# Fitting a minibinder to a Stappiaceae SH3 domain

Exposed aromatic rings, acidic side chains and the open edge of a β-strand make different demands on a binding partner. Rings favor burial, charges need water or a polar partner, and a strand edge needs a well-aligned backbone. This site, on an SH3 domain-containing protein from Stappiaceae, presented all three to a 73-residue minibinder.

Target sequence: MNVRNGPERAHDIVWTFVKAGLPVEIIQEFDNWRRIRDWEGNEGWVFHSLLSGRRTALVTPWEEGVRTPLRARSRSDAQIVAELEPFVLVSVSECAGGWCRVNGDNFDGWMDQTRLFGVYPDELVD

Starting binder: QRFEAPDPNVRLTRAELRAIVDEFREDVRRGLLVPGVSEDDEYEVEYDEDDYEFDEETGEYRVFLLPFRVRRR

The two are predicted to dock like this:
Amino acid sequence: MNVRNGPERAHDIVWTFVKAGLPVEIIQEFDNWRRIRDWEGNEGWVFHSLLSGRRTALVTPWEEGVRTPLRARSRSDAQIVAELEPFVLVSVSECAGGWCRVNGDNFDGWMDQTRLFGVYPDELVD
Amino acid sequence: QRFEAPDPNVRLTRAELRAIVDEFREDVRRGLLVPGVSEDDEYEVEYDEDDYEFDEETGEYRVFLLPFRVRRR
């Protein structure tokens, strides 16, 4: 069961257990601890060795019912090779020029970088 | 300031999990970490081993985060 309480309330601050591979944003560091924020805005502290530098992303977790095209090249007029639903988890191998190369079990292609949770809008990933 | 993913390969014994949780509790108690919205508040750290995946064959927990609760006292 997923229990969430906003950090601004007095008595119950609860961190949601997350699945392996889901991206989290490191927003603060202290000694062995990293403060993280997930795609729902939940915050918590995690021990540093529980995180890895592996890059993943979620397709448009802020939207419903809208698929995002995955393209053969890093440009908006390239052939669509797949359409990914919201919340699909992808591995990120490269981001540049507003596009990320992403892959999963049976797809590989380029996606608009602004459509991903797990990379900053102008972040270079190589 | 950066994105990372939880490491799927971290396994901890019960003793190791307890030690990490106890370190967090102590750092919060001492005011070194502020787990809530305000550093002026006192907090208690609670955890529930049932929130972690347990591997019966190895006697180890698979841990991606430390899913524990922090209450403001």

Every structure and outcome here was a computed prediction, not a laboratory measurement. Each trial mutated the best design so far, called the parent.

## The helix and the paired strand

Trial 1 changed glutamate 23 to asparagine and leucine 32 to aspartate. This variant was predicted to bind far less tightly than the parent. Glu23, in the binder's helix, had hydrogen-bonded to target Asn32 and rested against target Trp33, while binder Leu32 covered target Phe30. Aspartate is a poor partner for an aromatic face, but the variant could not be placed reliably, and neither mutation was isolated.

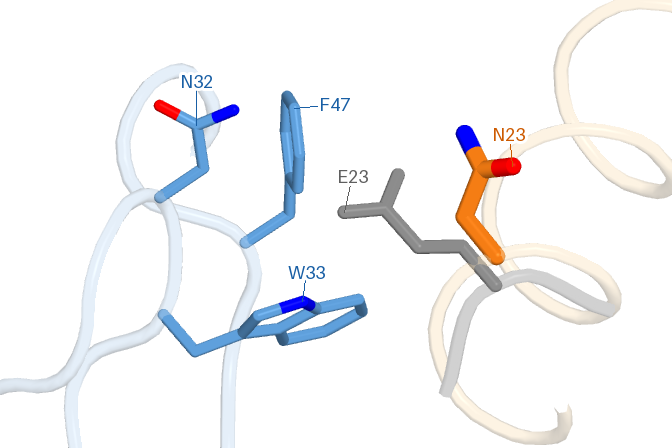
Glutamate 23 to asparagine, with the old side chain gray, the new one orange, and target Asn32, Trp33 and Phe47 blue. Dashes in these pictures mark polar contacts in a single prediction; the description keeps to bonds found in a majority of the models.

Trial 2 changed glutamate 4 to methionine. Against the target, this form performed better in the prediction and became the parent. Position 4 kept its backbone hydrogen bond with target Val24 and its packing against target Ile26 and Ser52, exchanging Gly53 for Leu51. A flexible, nonpolar chain probably suited these neighbors better than a carboxylate. Binder Pro6 also gained a backbone bond with target Gly21.

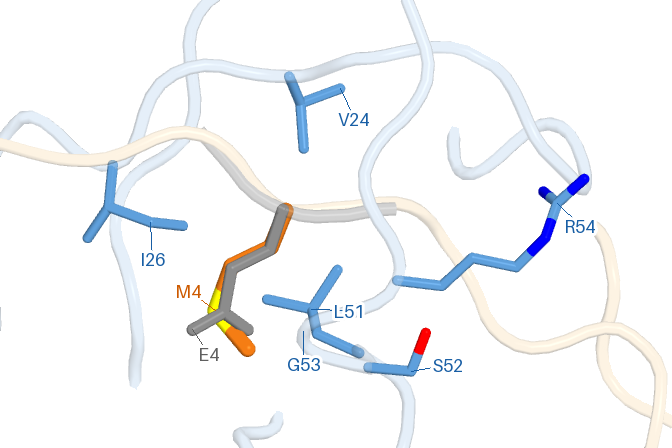
Glutamate 4 to methionine, beside target Val24, Ile26, Leu51 and Ser52.

Trial 3 changed leucine 33 to phenylalanine. With this mutation, predicted binding weakened sharply. The ring met the same target residues, Phe30, Trp33 and Trp45, and the backbone at 33 gained a hydrogen bond to Trp45. However, binder Val34 lost its own bond to that tryptophan, and binder Pro67 left target Trp15. The extra bulk may have displaced nearby parts of the binder.

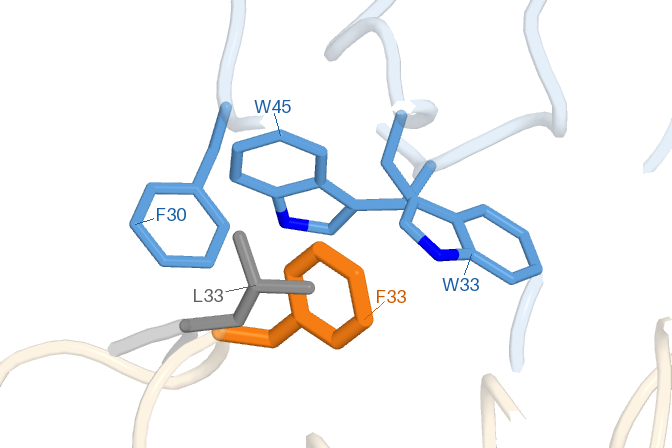
Leucine 33 to phenylalanine, among target Phe30, Trp33 and Trp45.

## The terminal strands and neighboring loops

Trial 4 changed proline 8 to isoleucine and arginine 72 to tyrosine. The parent was expected to remain by far the better binder. Its Pro8 had touched target Ala20, and its Arg72 had formed a salt bridge with target Asp12. Losing either proline's rigidity or the charge pair could have mattered, but no dependable bound structure emerged.

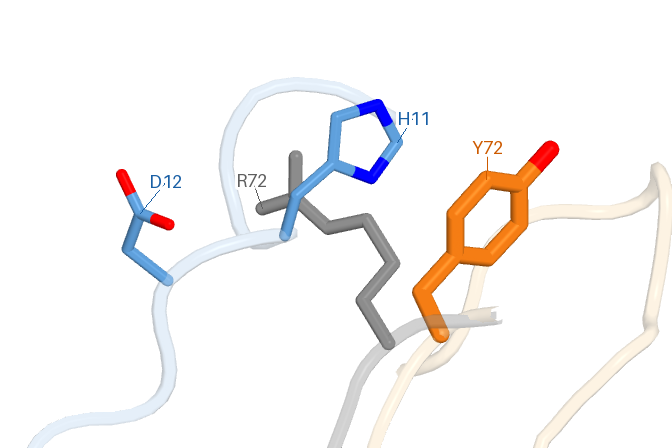
Arginine 72 to tyrosine, near target His11 and Asp12.

Trial 5 changed phenylalanine 3 to tyrosine and phenylalanine 64 to serine. This variant was predicted to bind about as tightly as the parent, which was kept. Tyr3 preserved the ring's contacts with target Val24, Glu25 and Phe117 through Tyr120. Ser64 only grazed target Val18, Ala20 and Leu50, whereas phenylalanine had lain against Ala20. A large side chain at 64 therefore seemed dispensable in this combination.

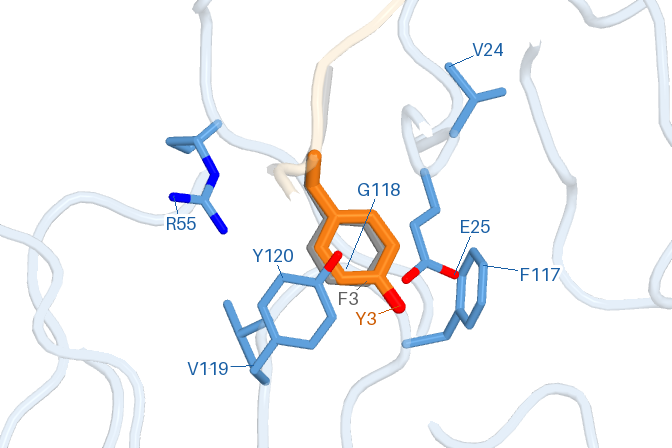
Phenylalanine 3 to tyrosine, beside target Val24, Glu25 and Phe117 through Tyr120.

Trial 6 changed methionine 4 to leucine, again with phenylalanine 64 to serine. In the prediction, this form performed far worse than the parent. Leu4 kept the backbone pairing but traded target Ser52 for Gly53, and Ser64 still met target Ala20. Binder Val34 and Pro67 lost their respective contacts with target Trp45 and Trp15. Since Ser64 had been tolerated in trial 5, leucine's branched shape was the likelier cause, although it was never tested alone.

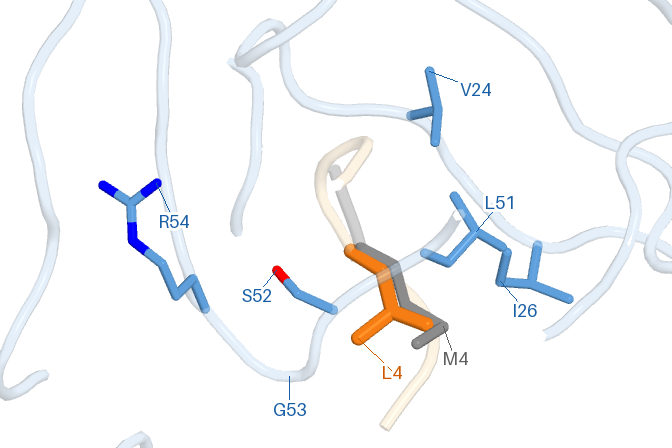
Methionine 4 to leucine, beside target Ile26, Leu51, Ser52 and Gly53.

Trial 7 changed leucine 65 to phenylalanine. With this mutation, predicted binding held roughly steady, and the parent stayed. Both side chains lay against target Phe17, while binder Leu66 lost its packing with target Leu50. The larger ring found no additional partner.

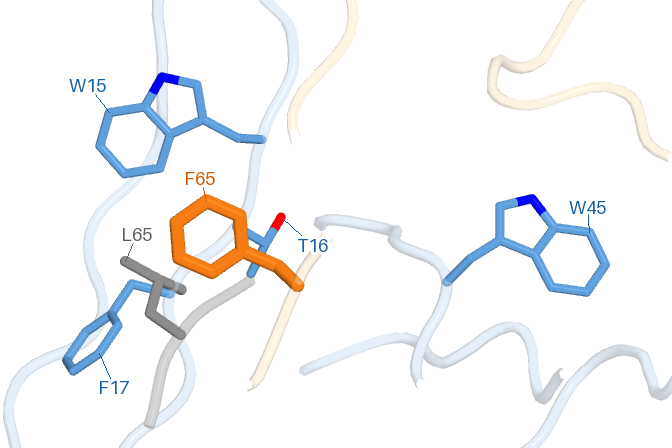
Leucine 65 to phenylalanine, with the old binder overlaid on the new pose, near target Trp15, Phe17 and Trp45.

## The rim of the aromatic patch and the loops

Trial 8 changed aspartate 27 to asparagine and leucine 32 to methionine. The parent was predicted to be outperformed by a wide margin, and both mutations were carried forward. Asp27 had hydrogen-bonded to target Trp33 but sat close to target Asp31. Neutral Asn27 only brushed target Phe30 and Trp33, and binder Glu23 took up a bond to that tryptophan. Met32 still covered target Phe30. Farther away, binder Pro6 left target Gly21 and, along with Pro8, engaged target Arg54. Relief of charge repulsion was a plausible reason, though the mutations could not be credited separately.

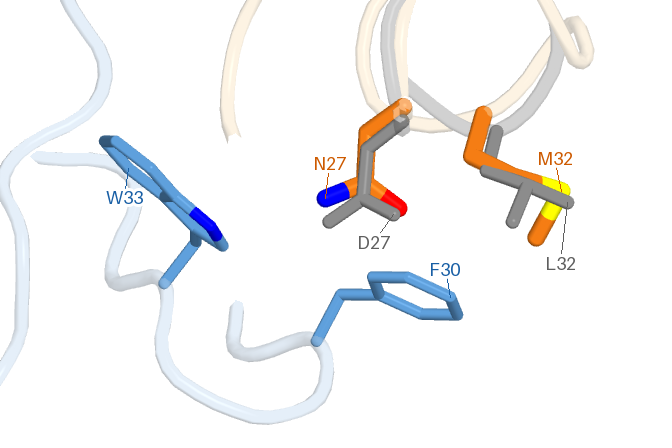
Aspartate 27 to asparagine and leucine 32 to methionine, beside target Phe30 and Trp33.

Trial 9 changed aspartate 51 to leucine and valine 63 to isoleucine. This variant was predicted to bind less tightly than the parent. Binder Asp51 had formed a salt bridge with target Lys19, and leucine found no lasting contact. Ile63 met target Leu50 as valine had, which pointed toward the lost charge pair as the cause.

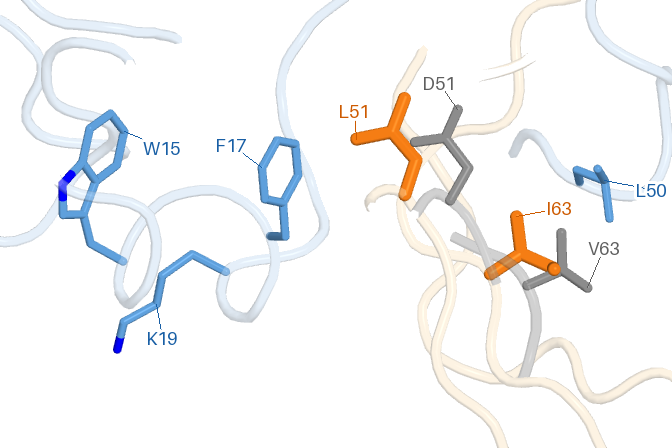
Aspartate 51 to leucine and valine 63 to isoleucine, with target Trp15, Phe17, Lys19 and Leu50.

Trial 10 changed glutamine 1 to glutamate and leucine 66 to phenylalanine. Against the target, the modelled form performed far worse than the parent. Position 1 remained marginal, while Phe66 pressed against target Leu50, which leucine had only skimmed. The binder shifted, losing its proline contacts with target Arg54 and its salt bridge to target Lys19. Closer local packing may have cost the overall fit.

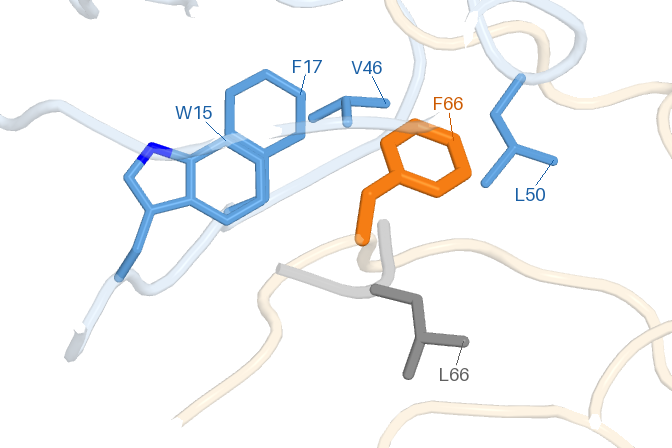
Leucine 66 to phenylalanine, with the old binder overlaid on the new pose, near target Trp15, Phe17, Val46 and Leu50.

Trial 11 changed asparagine 27 to histidine and leucine 66 to methionine. With these mutations, predicted binding weakened greatly. Both positions had made only light contact. Now His27 met target Phe30 and hydrogen-bonded to target Asp31, and Met66 settled against target Leu50. Again the binder moved and its prolines left target Arg54, so new contacts at the mutated positions were a poor guide to the outcome.

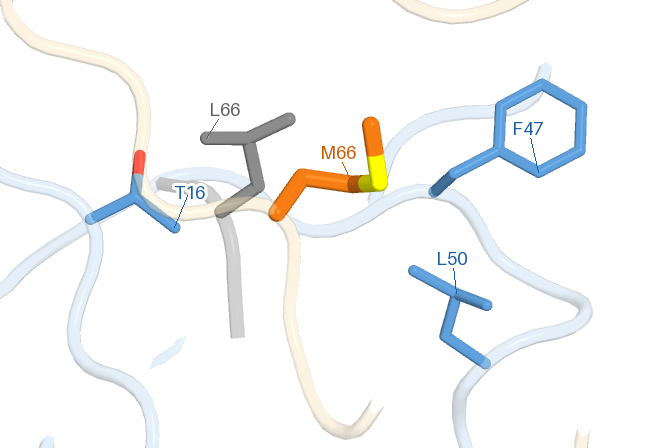
Leucine 66 to methionine, near target Thr16, Phe47 and Leu50.

## The N-terminal segment and the acidic loop

Trial 12 changed arginine 2 to tyrosine. The parent was expected to remain the better binder. Arg2 had formed a salt bridge with target Glu29, despite lying near target Arg34. Tyrosine kept the backbone pairing with target Ile26 and added a backbone bond to target Tyr120, but offered Glu29 only packing and a neutral hydrogen bond. The proline contacts with target Arg54 also disappeared. The charge pair was apparently worth the nearby repulsion.

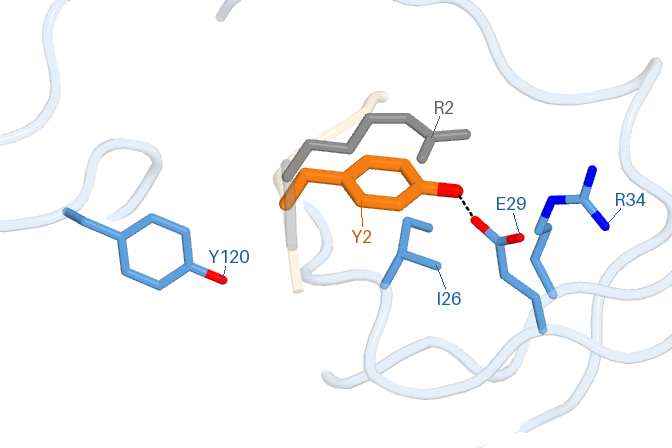
Arginine 2 to tyrosine, among target Ile26, Glu29, Arg34 and Tyr120.

Trial 13 changed arginine 2 to leucine and asparagine 27 to phenylalanine. This variant was predicted to bind far less tightly than the parent. Leu2 gave up the salt bridge, while Phe27 spread over target Phe30, Asp31 and Trp33. The binder shifted, and its Glu23 no longer packed against that tryptophan. Lost charge, crowding or both could have contributed.

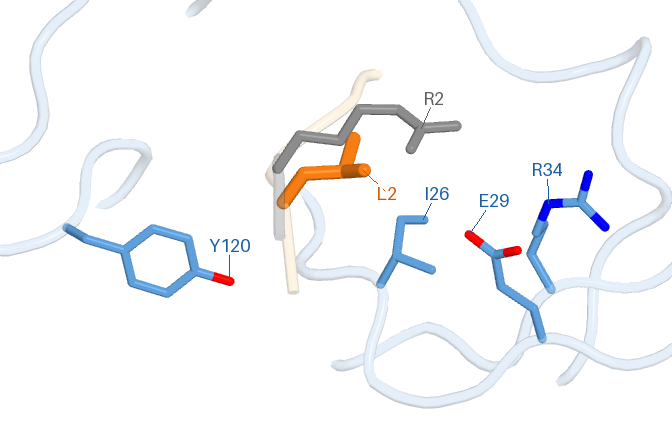
Arginine 2 to leucine, among target Ile26, Glu29, Arg34 and Tyr120.

Trial 14 changed aspartate 48 to asparagine and aspartate 50 to glutamate. This form performed far worse than the parent in the prediction. Asp48 had grazed target Lys19, and Asp50 had rested on target Trp15 near target Asp12. Neither replacement held a contact, and binder Asp51 lost its salt bridge to target Lys19. Even these conservative mutations seemed to unsettle the loop.

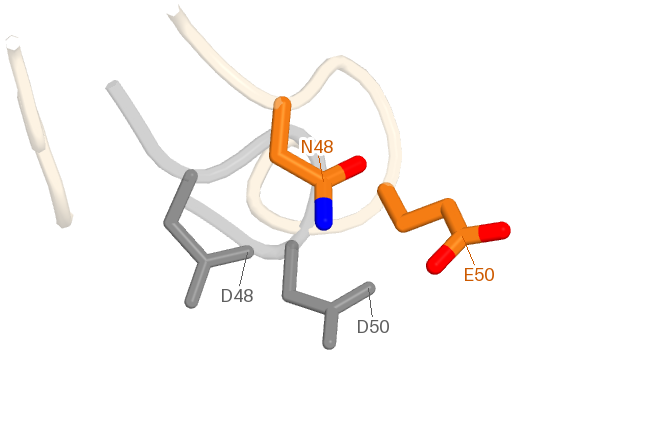
Aspartate 48 to asparagine and aspartate 50 to glutamate, with the old binder overlaid on the new pose and no target residue near enough to draw.

Trial 15 changed phenylalanine 3 to methionine and aspartate 7 to glutamate. With this pair, predicted binding fell steeply. Met3 lost the ring's contacts with target Val24 and Val119, whereas Glu7 kept its backbone bond with target Leu50 and added a hydrogen bond to target Ser52. The binder also shifted. Given the earlier tolerance of Tyr3, losing the ring was a reasonable but unproven explanation.

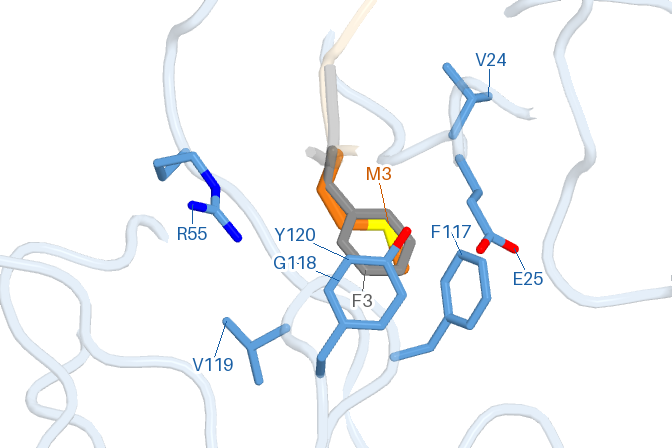
Phenylalanine 3 to methionine, beside target Val24, Glu25 and Phe117 through Tyr120.

Trial 16 changed alanine 5 to glutamine and aspartate 7 to asparagine. The variant was expected to outperform the parent, and replaced it. Both positions kept their backbone bonds, to target Ser52 and Leu50 respectively. Gln5 added a hydrogen bond to the backbone of target Arg54, and Asn7 added one to that of target Ser49. Side-chain amides can donate hydrogen bonds where alanine and aspartate cannot, which may explain the joint gain. The proline contacts with target Arg54 vanished here too, so they were apparently not essential.

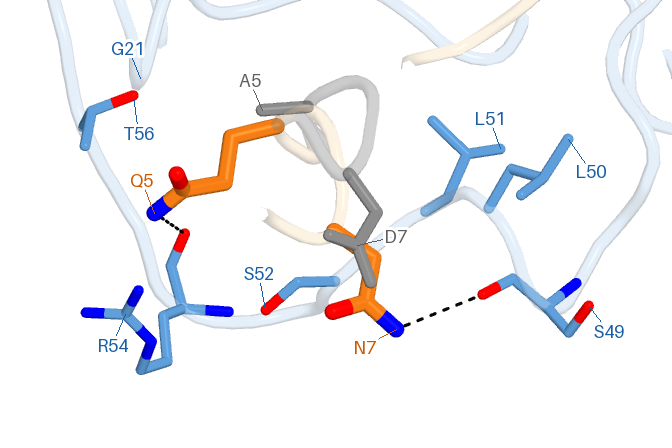
Alanine 5 to glutamine and aspartate 7 to asparagine, along target Gly21, Ser49, Leu50, Ser52 and Arg54.

## The nonpolar face of the helix

Trial 17 changed isoleucine 20 to leucine. Taken alone, this mutation was predicted to leave binding far weaker than the parent's. Both isomers touched target Trp33 and Phe47, so the local contacts did not explain the result. The binder moved, however, separating its Glu23 from target Asn32 and its Leu33 from target Phe30. Isoleucine's branching may have helped seat the helix.

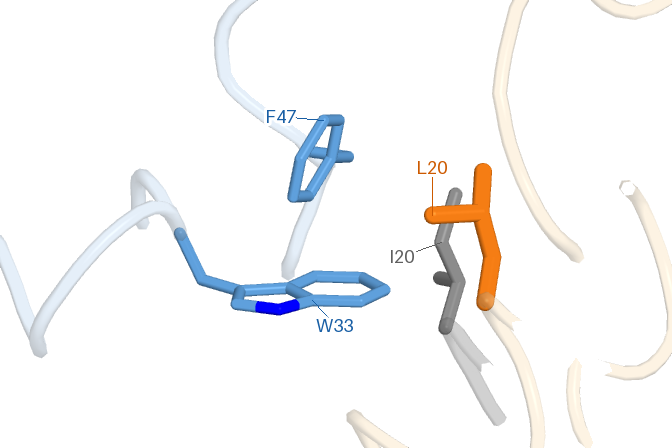
Isoleucine 20 to leucine, against target Trp33 and Phe47.

## The whole interface

The best design came from trial 16 and carried Met4, Gln5, Asn7, Asn27 and Met32. It was predicted to bind far better than the starting design, with a confidently modelled interface.

Its sequence: QRFMQPNPNVRLTRAELRAIVDEFRENVRRGMLVPGVSEDDEYEVEYDEDDYEFDEETGEYRVFLLPFRVRRR

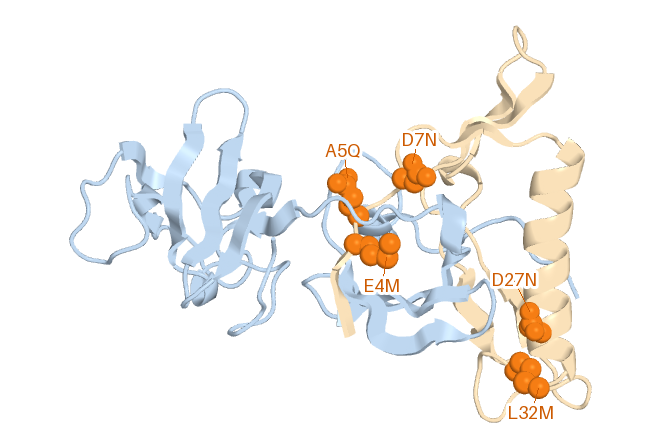
The final complex, with the target pale blue, the binder pale orange and side chains that differ from the start as orange spheres.

Along the target's strand edge at Val24 and Ile26, the predictions favored a paired binder strand with arginine at 2, an aromatic ring at 3 and methionine at 4. Amides at binder positions 5 and 7, introduced together, extended the hydrogen bonding along the target backbone.

Over target Phe30, Trp33, Trp45 and Phe47, they favored keeping binder Ile20 and Leu33, alongside the hydrogen-bonding Glu23 and the untested Phe24. A small neutral residue at 27, paired with methionine at 32, suited the rim of this patch.

The predictions argued against reshaping binder positions 20 and 33 or removing the charge that faced target Glu29. They also disfavored combinations that altered the acidic loop at 48 to 51, put a ring at 27 or replaced Leu66. Several of those variants gained local contacts while the binder shifted, so the predictions favored preserving the fit of the whole interface over adding packing at one spot.